# Tuning a minibinder against a Copia-like N-terminal domain

The target was a retrotransposon Copia-like N-terminal domain-containing protein from a plant of the mimosoid clade, and the sequence used may be just one domain of it.

Target sequence: MASDSTSAQTQQTSTQTQPTTSPSIASAIPIPSTDLSSPYYIHPNENPALVLVAPPLDGQNYHGWARAMRMALLSKNKLQFVDGSLLPPPSSDPIFPIWQRCNNLVQGWLMRSISPTIAMSILWFDTAHEIWNDLRSRFS

The starting design was a 65-residue minibinder: DDDDDEEEEEELLEELQEVIFEMFIQLNFNKPPKPSPKLMKKAEKLFKKYEKVKKKKKKKKKKKQ

Modelled complex:
């Protein structure tokens, strides 16, 4: 299976596939929220109201702001929630609530680093990825 | 007098930031179609004050030329 991109060097045993959960969600376990290296991990003392970038985005500083925000999100291991590489799983997937909590965290960080007049216009997006693309389209 | 206007504008922007962040929190909790009416009215009031301070600053700047 060419698209079976198992990241698991950890399966030292003989199994080639990673169907590690119930039959309906055979691929659900590769990224648990308890794994410190996972983009789904949230430290217990994480602060969703933290200001990651200052000064906030104000329509005149997009390129500097975006570079700083990418670096901050990379250091938080959450860049994938804005760059399109970690899309929402189906709502029926057991990982969806965990994905959603992480997405909400990233949305919160974005909101805290954006000027209030701009922030009002992006309140209604469901995903950090949508916010990121909107800002890039409007200010880049 | 100009320092007072600058300080008032900064304070209003800080208050706006807090109110908008509260709106964000409400929208992500139970996903209601819009923030509470109380919070919406508070934001509207603050934006009106902010716009008045901006216009006042613009007028003073023009007169000092």
């Amino acid at each position: 299976m060419a698209s079976d991109s198992t990241s698991a060097q950890t399966q030292q045993t003989s199994t080639q596939t990673q169907p590690t959960t119930s039959p309906s969600i055979a691929s659900a376990i590769p990224i648990p929220s308890t794994d410190l290296s996972s983009p789904y991990y949230i430290h217990p003392n994480e602060n969703p109201a933290l200001v990651l970038v200052a000064p906030p985005l104000d329509g005149q500083n997009y390129h500097g702001w975006a570079r700083a925000m990418r670096m901050a999100l990379l250091s938080k291991n959450k860049l994938q929630f804005v760059d399109g590489s970690l899309l929402p799983p189906p709502s029926s997937d057991p990982i969806f609530p965990i994905w959603q909590r992480c997405n909400n965290l990233v949305q919160g960080w974005l909101m805290r680093s954006i000027s209030p007049t701009i922030a009002m216009s992006i309140l209604w997006f469901d995903t950090a990825h949508e916010i990121w693309n909107d800002l890039r389209s409007r200010f880049s | 007098d100009d320092d007072d206007d600058e300080e008032e504008e900064e304070e209003l922007l800080e208050e706006l930031q807090e109110v908008i962040f509260e709106m964000f929190i409400q929208l992500n909790f139970n996903k209601p179609p819009k923030p509470s009416p109380k919070l919406m009215k508070k934001a509207e009031k603050l934006f009106k004050k902010y716009e008045k301070v901006k216009k006042k600053k613009k007028k003073k700047k023009k007169k000092k030329q």

The site spanned the target's helices and loops from Asn103 to Asp126, together with Pro48 and Ala49. The binder faced it with two helices and their connecting loop. Every structure and binding outcome here was computed, and none was measured.

A script chose the substitutions, all in the binder. Each mutant was built from and compared with the working design, meaning the best one so far.

## 1. Positions 21 and 24

The first mutant changed phenylalanine 21 to methionine and phenylalanine 24 to methionine. Both lay in the first helix, Phe21 against target Ala49, Gly108 and Arg112, and Phe24 against target Gln107, Gly108 and Met111.

It was predicted to bind far worse, could not be placed reliably on the target and was dropped. Glycine has no side chain and leaves an open surface, which flat rings probably covered better than flexible methionines.

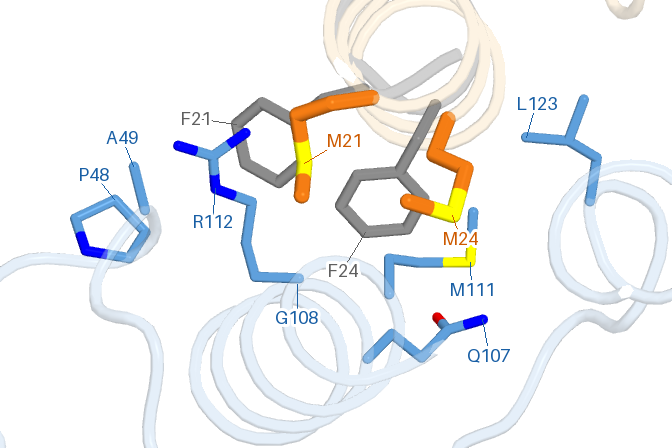
Phenylalanine 21 to methionine and phenylalanine 24 to methionine, overlaid on the earlier pose near target Ala49, Gly108 and Met111, with old side chains gray, new ones orange and target residues blue. Each close-up shows one of several predicted models, with close polar atoms joined by dashes; the text follows the consensus of the predictions, so the two can differ.

## 2. Positions 27 and 33

This mutant combined leucine 27 to isoleucine with proline 33 to leucine. Leu27, in the first helix, rested on target Leu123 and Trp124, while Pro33, in the loop, only grazed that tryptophan.

Predicted binding was worse, so neither was kept. Ile27 held the same partners and the binder's Phe21 reached target Pro48, but Leu33 made no lasting contact. Losing a rigid proline may have loosened the loop, though either substitution could have been responsible.

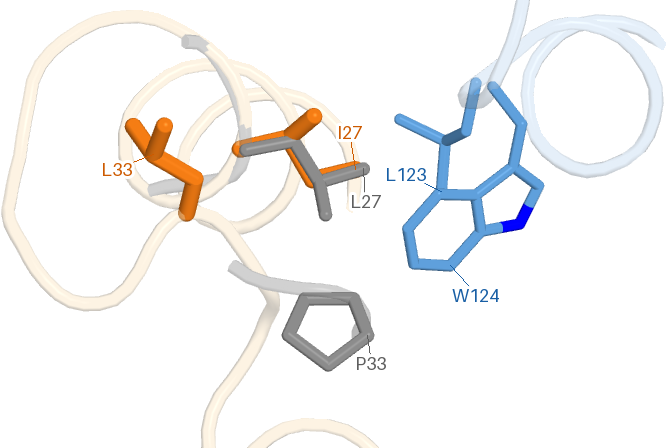
Leucine 27 to isoleucine and proline 33 to leucine, with target Leu123 and Trp124.

## 3. Positions 21 and 35

Next came phenylalanine 21 to isoleucine and proline 35 to valine. Phe21 covered target Ala49, Gly108 and Arg112, and the loop's Pro35 leaned on target Trp124.

The mutant was predicted to bind far worse and was discarded. No dependable pose emerged. Isoleucine lacks phenylalanine's broad face and valine lacks proline's backbone constraint, so either loss might have mattered.

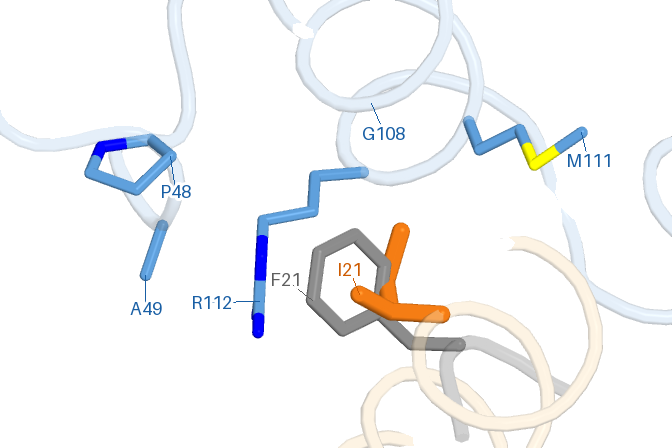
Phenylalanine 21 to isoleucine, near target Ala49, Gly108 and Arg112.

## 4. Positions 28 and 47

Here the substitutions were asparagine 28 to tyrosine and phenylalanine 47 to leucine. Asn28, late in the first helix, brushed target Asn104 and Gln107. Phe47, in the second helix, lay against target Thr117 and Met120.

Binding was predicted to be far worse, with no trustworthy placement, and the starting design stayed. Tyrosine may have crowded a polar corner, or leucine may have left the target's Met120 poorly covered.

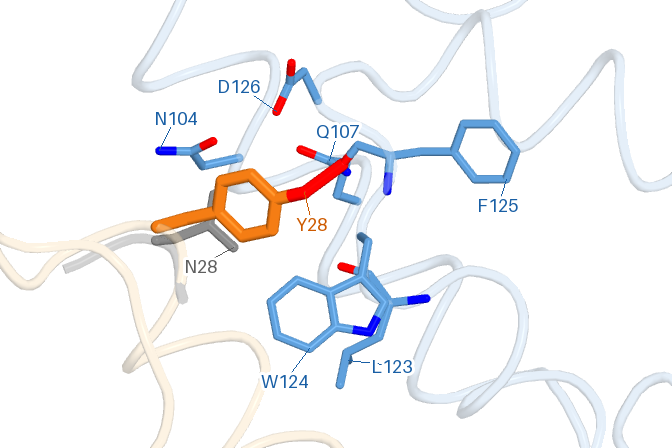
Asparagine 28 to tyrosine, near target Asn104, Gln107 and Asp126.

## 5. Position 24

A single substitution, phenylalanine 24 to glutamine, replaced the ring lying over target Gln107, Gly108 and Met111.

This mutant was predicted to bind far worse and was rejected. Its position on the target was uncertain. A polar amide probably could not replace a broad hydrophobic surface there, and this time the loss could be traced to one position.

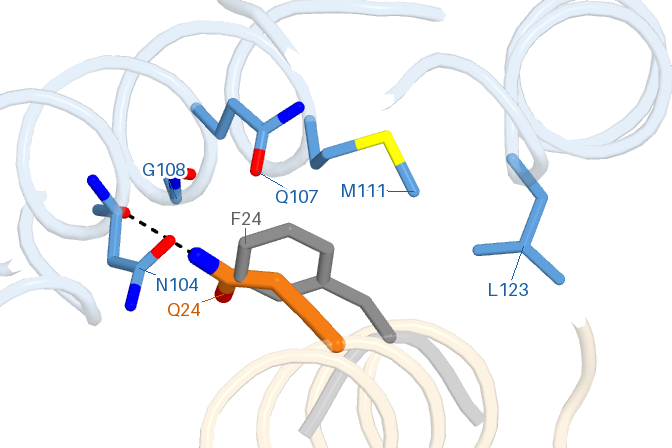
Phenylalanine 24 to glutamine, near target Gln107, Gly108 and Met111.

## 6. Positions 24 and 27

This mutant paired phenylalanine 24 to tryptophan with leucine 27 to isoleucine. Phe24 touched target Gln107, Gly108 and Met111, and Leu27 touched target Leu123 and Trp124.

It was predicted to bind better and became the working design. Trp24 kept the old partners, extended to target Asn104 and Leu123, and hydrogen-bonded to target Gln107. Ile27 matched leucine's contacts, while the binder's Lys34 left target Trp124. The indole ring, larger and able to donate a hydrogen bond, offered a plausible explanation, but neither substitution was tested alone.

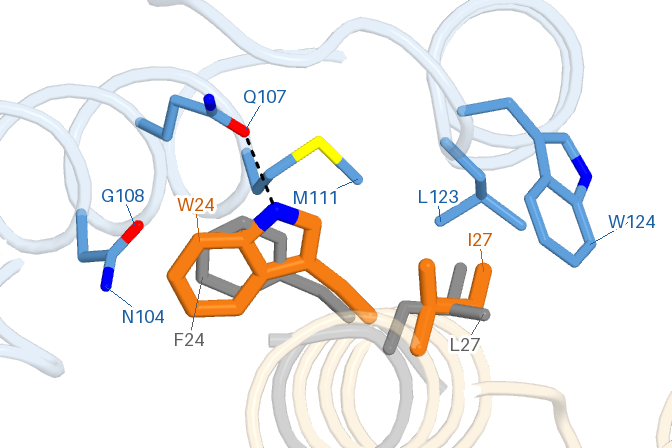
Phenylalanine 24 to tryptophan and leucine 27 to isoleucine, with target Gln107, Met111, Leu123 and Trp124.

## 7. Position 16

The next substitution was leucine 16 to methionine, where the first helix met target Pro116.

The mutant was predicted to bind better, and methionine was carried forward. Met16 touched the same proline, so the contacts did not explain the gain. Its unbranched chain perhaps settled more comfortably against the ring.

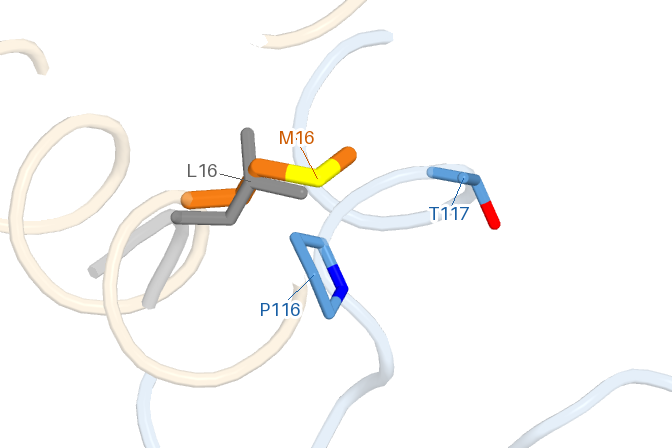
Leucine 16 to methionine, beside target Pro116 and Thr117.

## 8. Position 50

Changing tyrosine 50 to phenylalanine removed a hydroxyl from a second-helix ring that rested on target Thr117.

Predicted binding was about the same, and tyrosine stayed. Phe50 preserved the contact, suggesting that the hydroxyl contributed little.

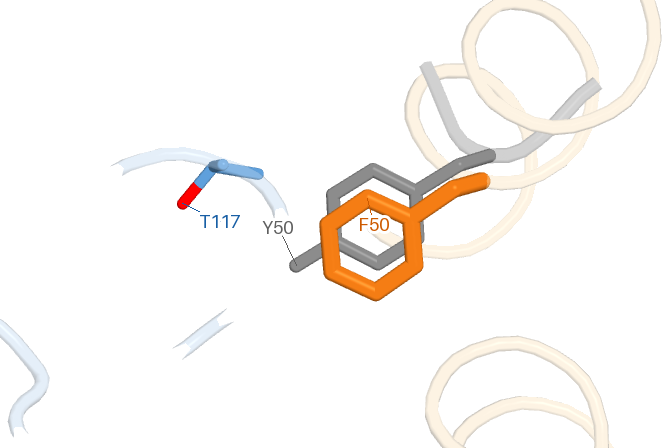
Tyrosine 50 to phenylalanine, beside target Thr117.

## 9. Position 17

This mutant changed glutamine 17 to phenylalanine. In the working design, this first-helix glutamine made only glancing contact with target Met111, Arg112, Ile114 and Pro116.

It was predicted to bind far worse and was set aside. The binder shifted, with Phe17 occupying target Pro116, Ala119 and Met120. The binder's Met16 and Ile20 both lost that proline, and Ile20 also lost the alanine. New contacts, including a hydrogen bond from binder Asn28 to target Asn104, did not compensate. The ring apparently fitted poorly where glutamine had been.

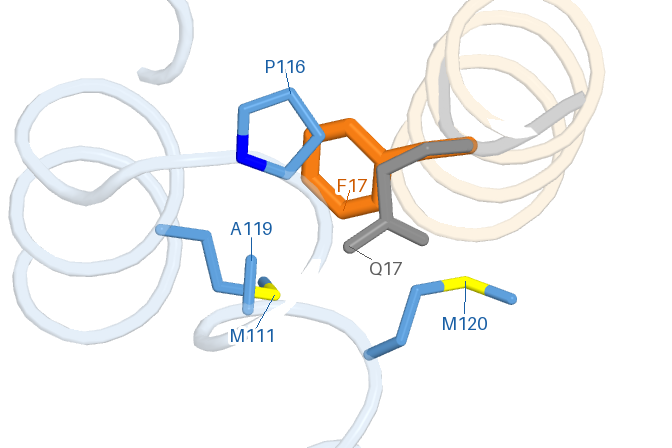
Glutamine 17 to phenylalanine, with the old binder overlaid on the new pose near target Pro116, Ala119 and Met120.

## 10. Positions 13 and 21

Two first-helix substitutions followed, leucine 13 to phenylalanine and phenylalanine 21 to leucine. Leu13 touched target Pro116, while Phe21 spanned target Ala49, Gly108, Met111 and Arg112.

The pair was predicted to bind far worse and was not retained. Phe13 added target Pro56 and Ser115, but Leu21 merely skimmed target Arg112. The binder's Trp24 also lost target Gly108, and its Phe29 lost target Asn104. Uncovering the surface around the glycine was a likely cause, although Phe13 may have contributed.

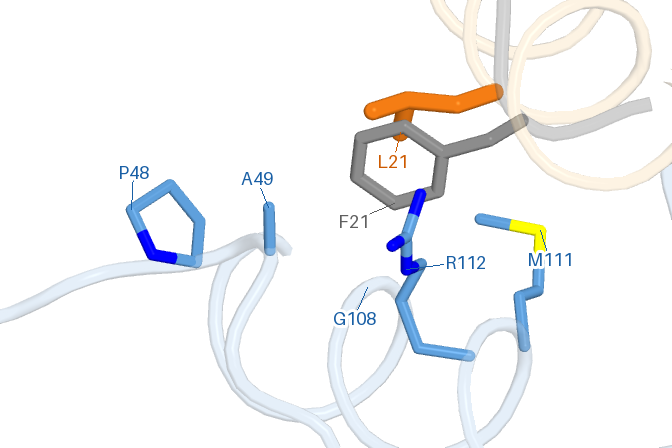
Phenylalanine 21 to leucine, near target Ala49, Gly108, Met111 and Arg112.

## 11. Position 28

The substitution asparagine 28 to lysine replaced a short side chain that just reached target Asn104 and Gln107.

This mutant was predicted to bind better and took over as the working design. Lys28 hydrogen-bonded to both residues and to the backbone of target Asp126. Its long chain probably delivered the charged amine to oxygens that asparagine could not engage well. The gain came even though the binder's Trp24 gave up touching target Asn104 and hydrogen-bonding to target Gln107.

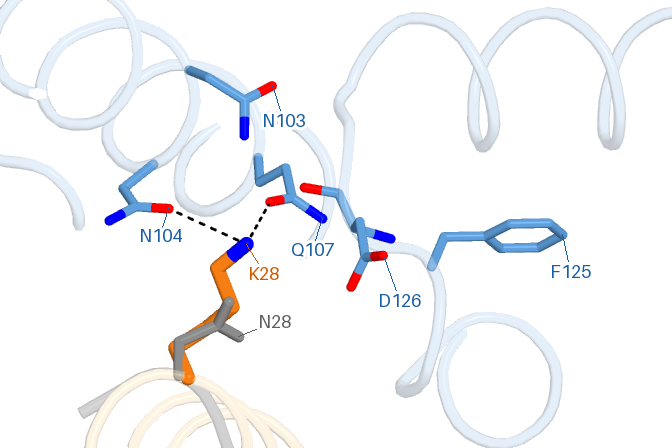
Asparagine 28 to lysine, among target Asn104, Gln107 and Asp126.

## 12. Position 17

The substitution glutamine 17 to phenylalanine was tried on the updated working design, where Gln17 hydrogen-bonded to the backbone of target Ile114.

Predicted binding was far worse, so glutamine remained. Phe17 lay against target Arg112 and Pro116 but could not form that bond. The salt bridge to target Arg112 passed from binder Glu18 to Glu14, and binder Lys28 lost its bond to target Asp126. Again, the ring seemed to unsettle contacts along the helix.

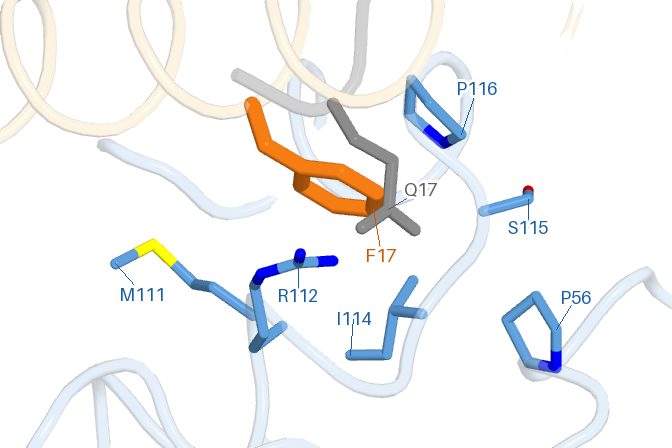
Glutamine 17 to phenylalanine, near target Arg112, Ile114 and Pro116.

## 13. Position 28

Changing lysine 28 to arginine kept the positive charge at a position bonded to target Asn104, Gln107 and the Asp126 backbone.

The mutant was predicted to bind about equally well, and lysine was retained. Arg28 bonded to the backbone of target Phe125 instead. The binder's Trp24 recovered its contact with target Asn104 and its bond to target Gln107, while its Gln17 lost the bond to target Ile114. These exchanges may have balanced out.

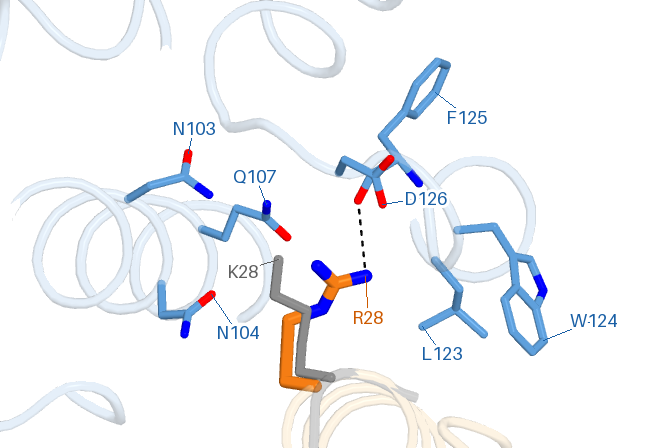
Lysine 28 to arginine, near target Asn104, Gln107, Phe125 and Asp126.

## 14. Positions 17 and 56

This mutant joined glutamine 17 to phenylalanine with lysine 56 to arginine. Gln17 bonded to the target's Ile114 backbone, whereas Lys56, in the second helix, had no regular partner on the target.

It was predicted to bind worse and was dropped. Phe17 touched target Arg112, Ile114 and Pro116, and Arg56 found no partner. Binder Glu14 again replaced Glu18 in the salt bridge, and binder Tyr50 left target Thr117. The ring was the likelier cause, but the contacts did not explain why the loss was milder than with Phe17 alone.

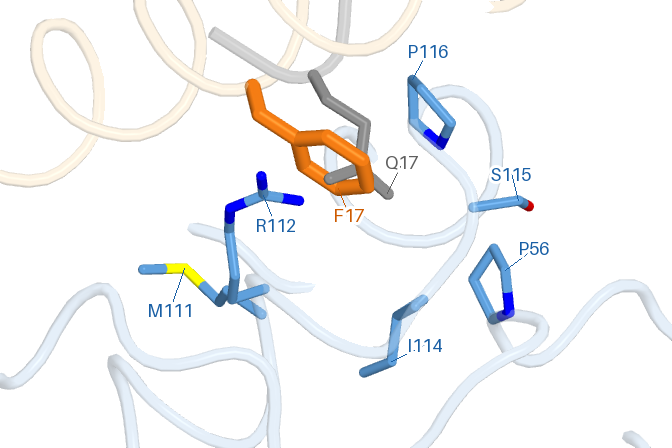
Glutamine 17 to phenylalanine, with target Arg112, Ile114 and Pro116.

## 15. Position 15

The substitution glutamate 15 to glutamine removed a charge from a first-helix position with no persistent target contact.

Predicted binding was essentially unchanged, and glutamate stayed. Gln15 also remained clear of the target, which probably explained the indifference.

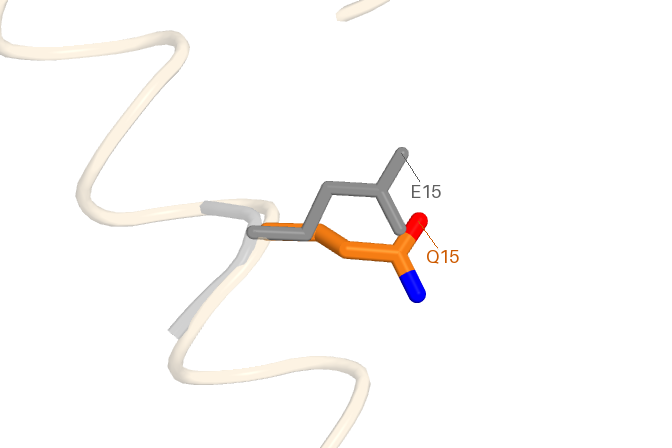
Glutamate 15 to glutamine, with no target residue close enough to draw.

## 16. Positions 38 and 50

In the second helix, lysine 38 to glutamate accompanied tyrosine 50 to phenylalanine. Lys38 did not consistently touch the target, and Tyr50 rested on target Thr117.

The mutant was predicted to bind about as well, so neither was adopted. Glu38 gained no partner and Phe50 only brushed the threonine. The charge reversal was presumably too far from the interface to matter.

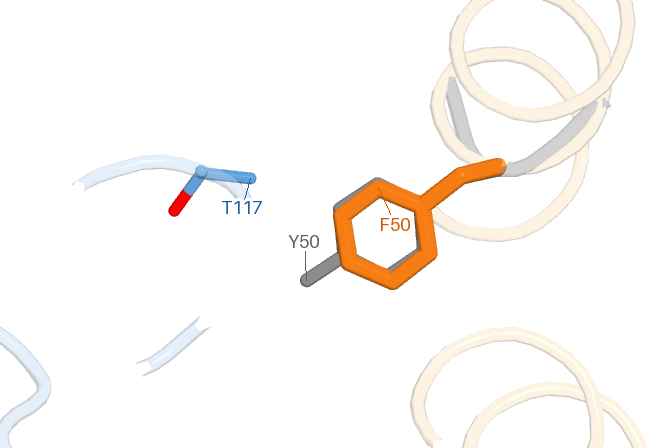
Tyrosine 50 to phenylalanine, next to target Thr117.

## 17. Positions 50 and 54

Another second-helix pair combined tyrosine 50 to phenylalanine with lysine 54 to glutamine. Tyr50 touched target Thr117, while Lys54 had no stable target contact.

Predicted binding stayed about level, and the working design stood. Phe50 touched the threonine lightly and Gln54 remained unengaged, suggesting that neither the hydroxyl nor the charge was important.

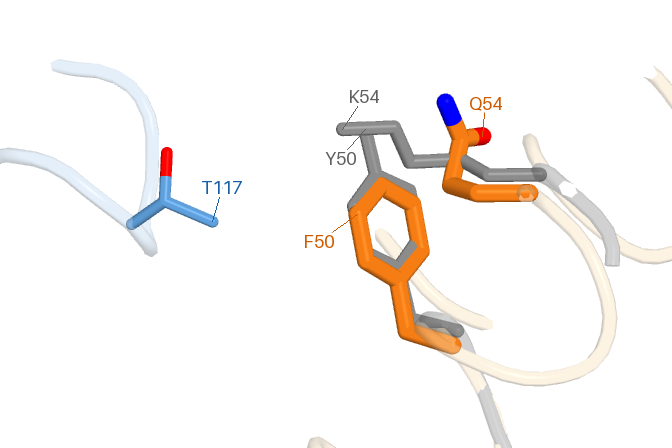
Tyrosine 50 to phenylalanine and lysine 54 to glutamine, with target Thr117.

## What the predictions favored

The best design came from mutant 11 and carried leucine 16 to methionine, phenylalanine 24 to tryptophan, leucine 27 to isoleucine and asparagine 28 to lysine. It was predicted to bind far better than the start, with a confidently modelled interface.

Final sequence: DDDDDEEEEEELLEEMQEVIFEMWIQIKFNKPPKPSPKLMKKAEKLFKKYEKVKKKKKKKKKKKQ

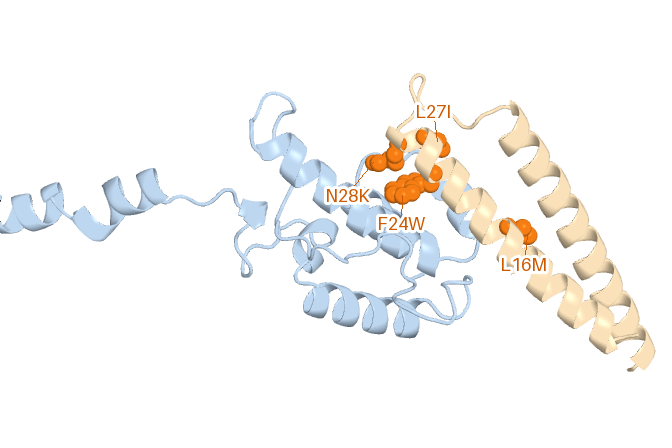
The final complex, with the target pale blue, the binder pale orange and side chains differing from the start as orange spheres.

The predictions favored broad aromatic rings at binder positions 21 and 24, over the target's Gly108 and Met111. Hydrophobic side chains surrounded them: binder Leu13, Met16 and Ile20 at target Pro116, binder Met23 and Phe47 at target Met120, and binder Ile27 and Pro35 at target Trp124. Several of these were never varied, or never varied alone.

Beside this core, the models favored a long, positively charged hydrogen-bond donor at binder position 28 and glutamine over phenylalanine at 17, with binder Glu18 bridging to target Arg112. The changes tried at binder positions 15, 38, 50 and 54 made little difference.

The predictions argued against a bulky ring at binder position 17 and glutamine at 24. Losing the aromatic ring at 21 or 47, or either tested loop proline, also warranted caution, although those substitutions were only seen in pairs.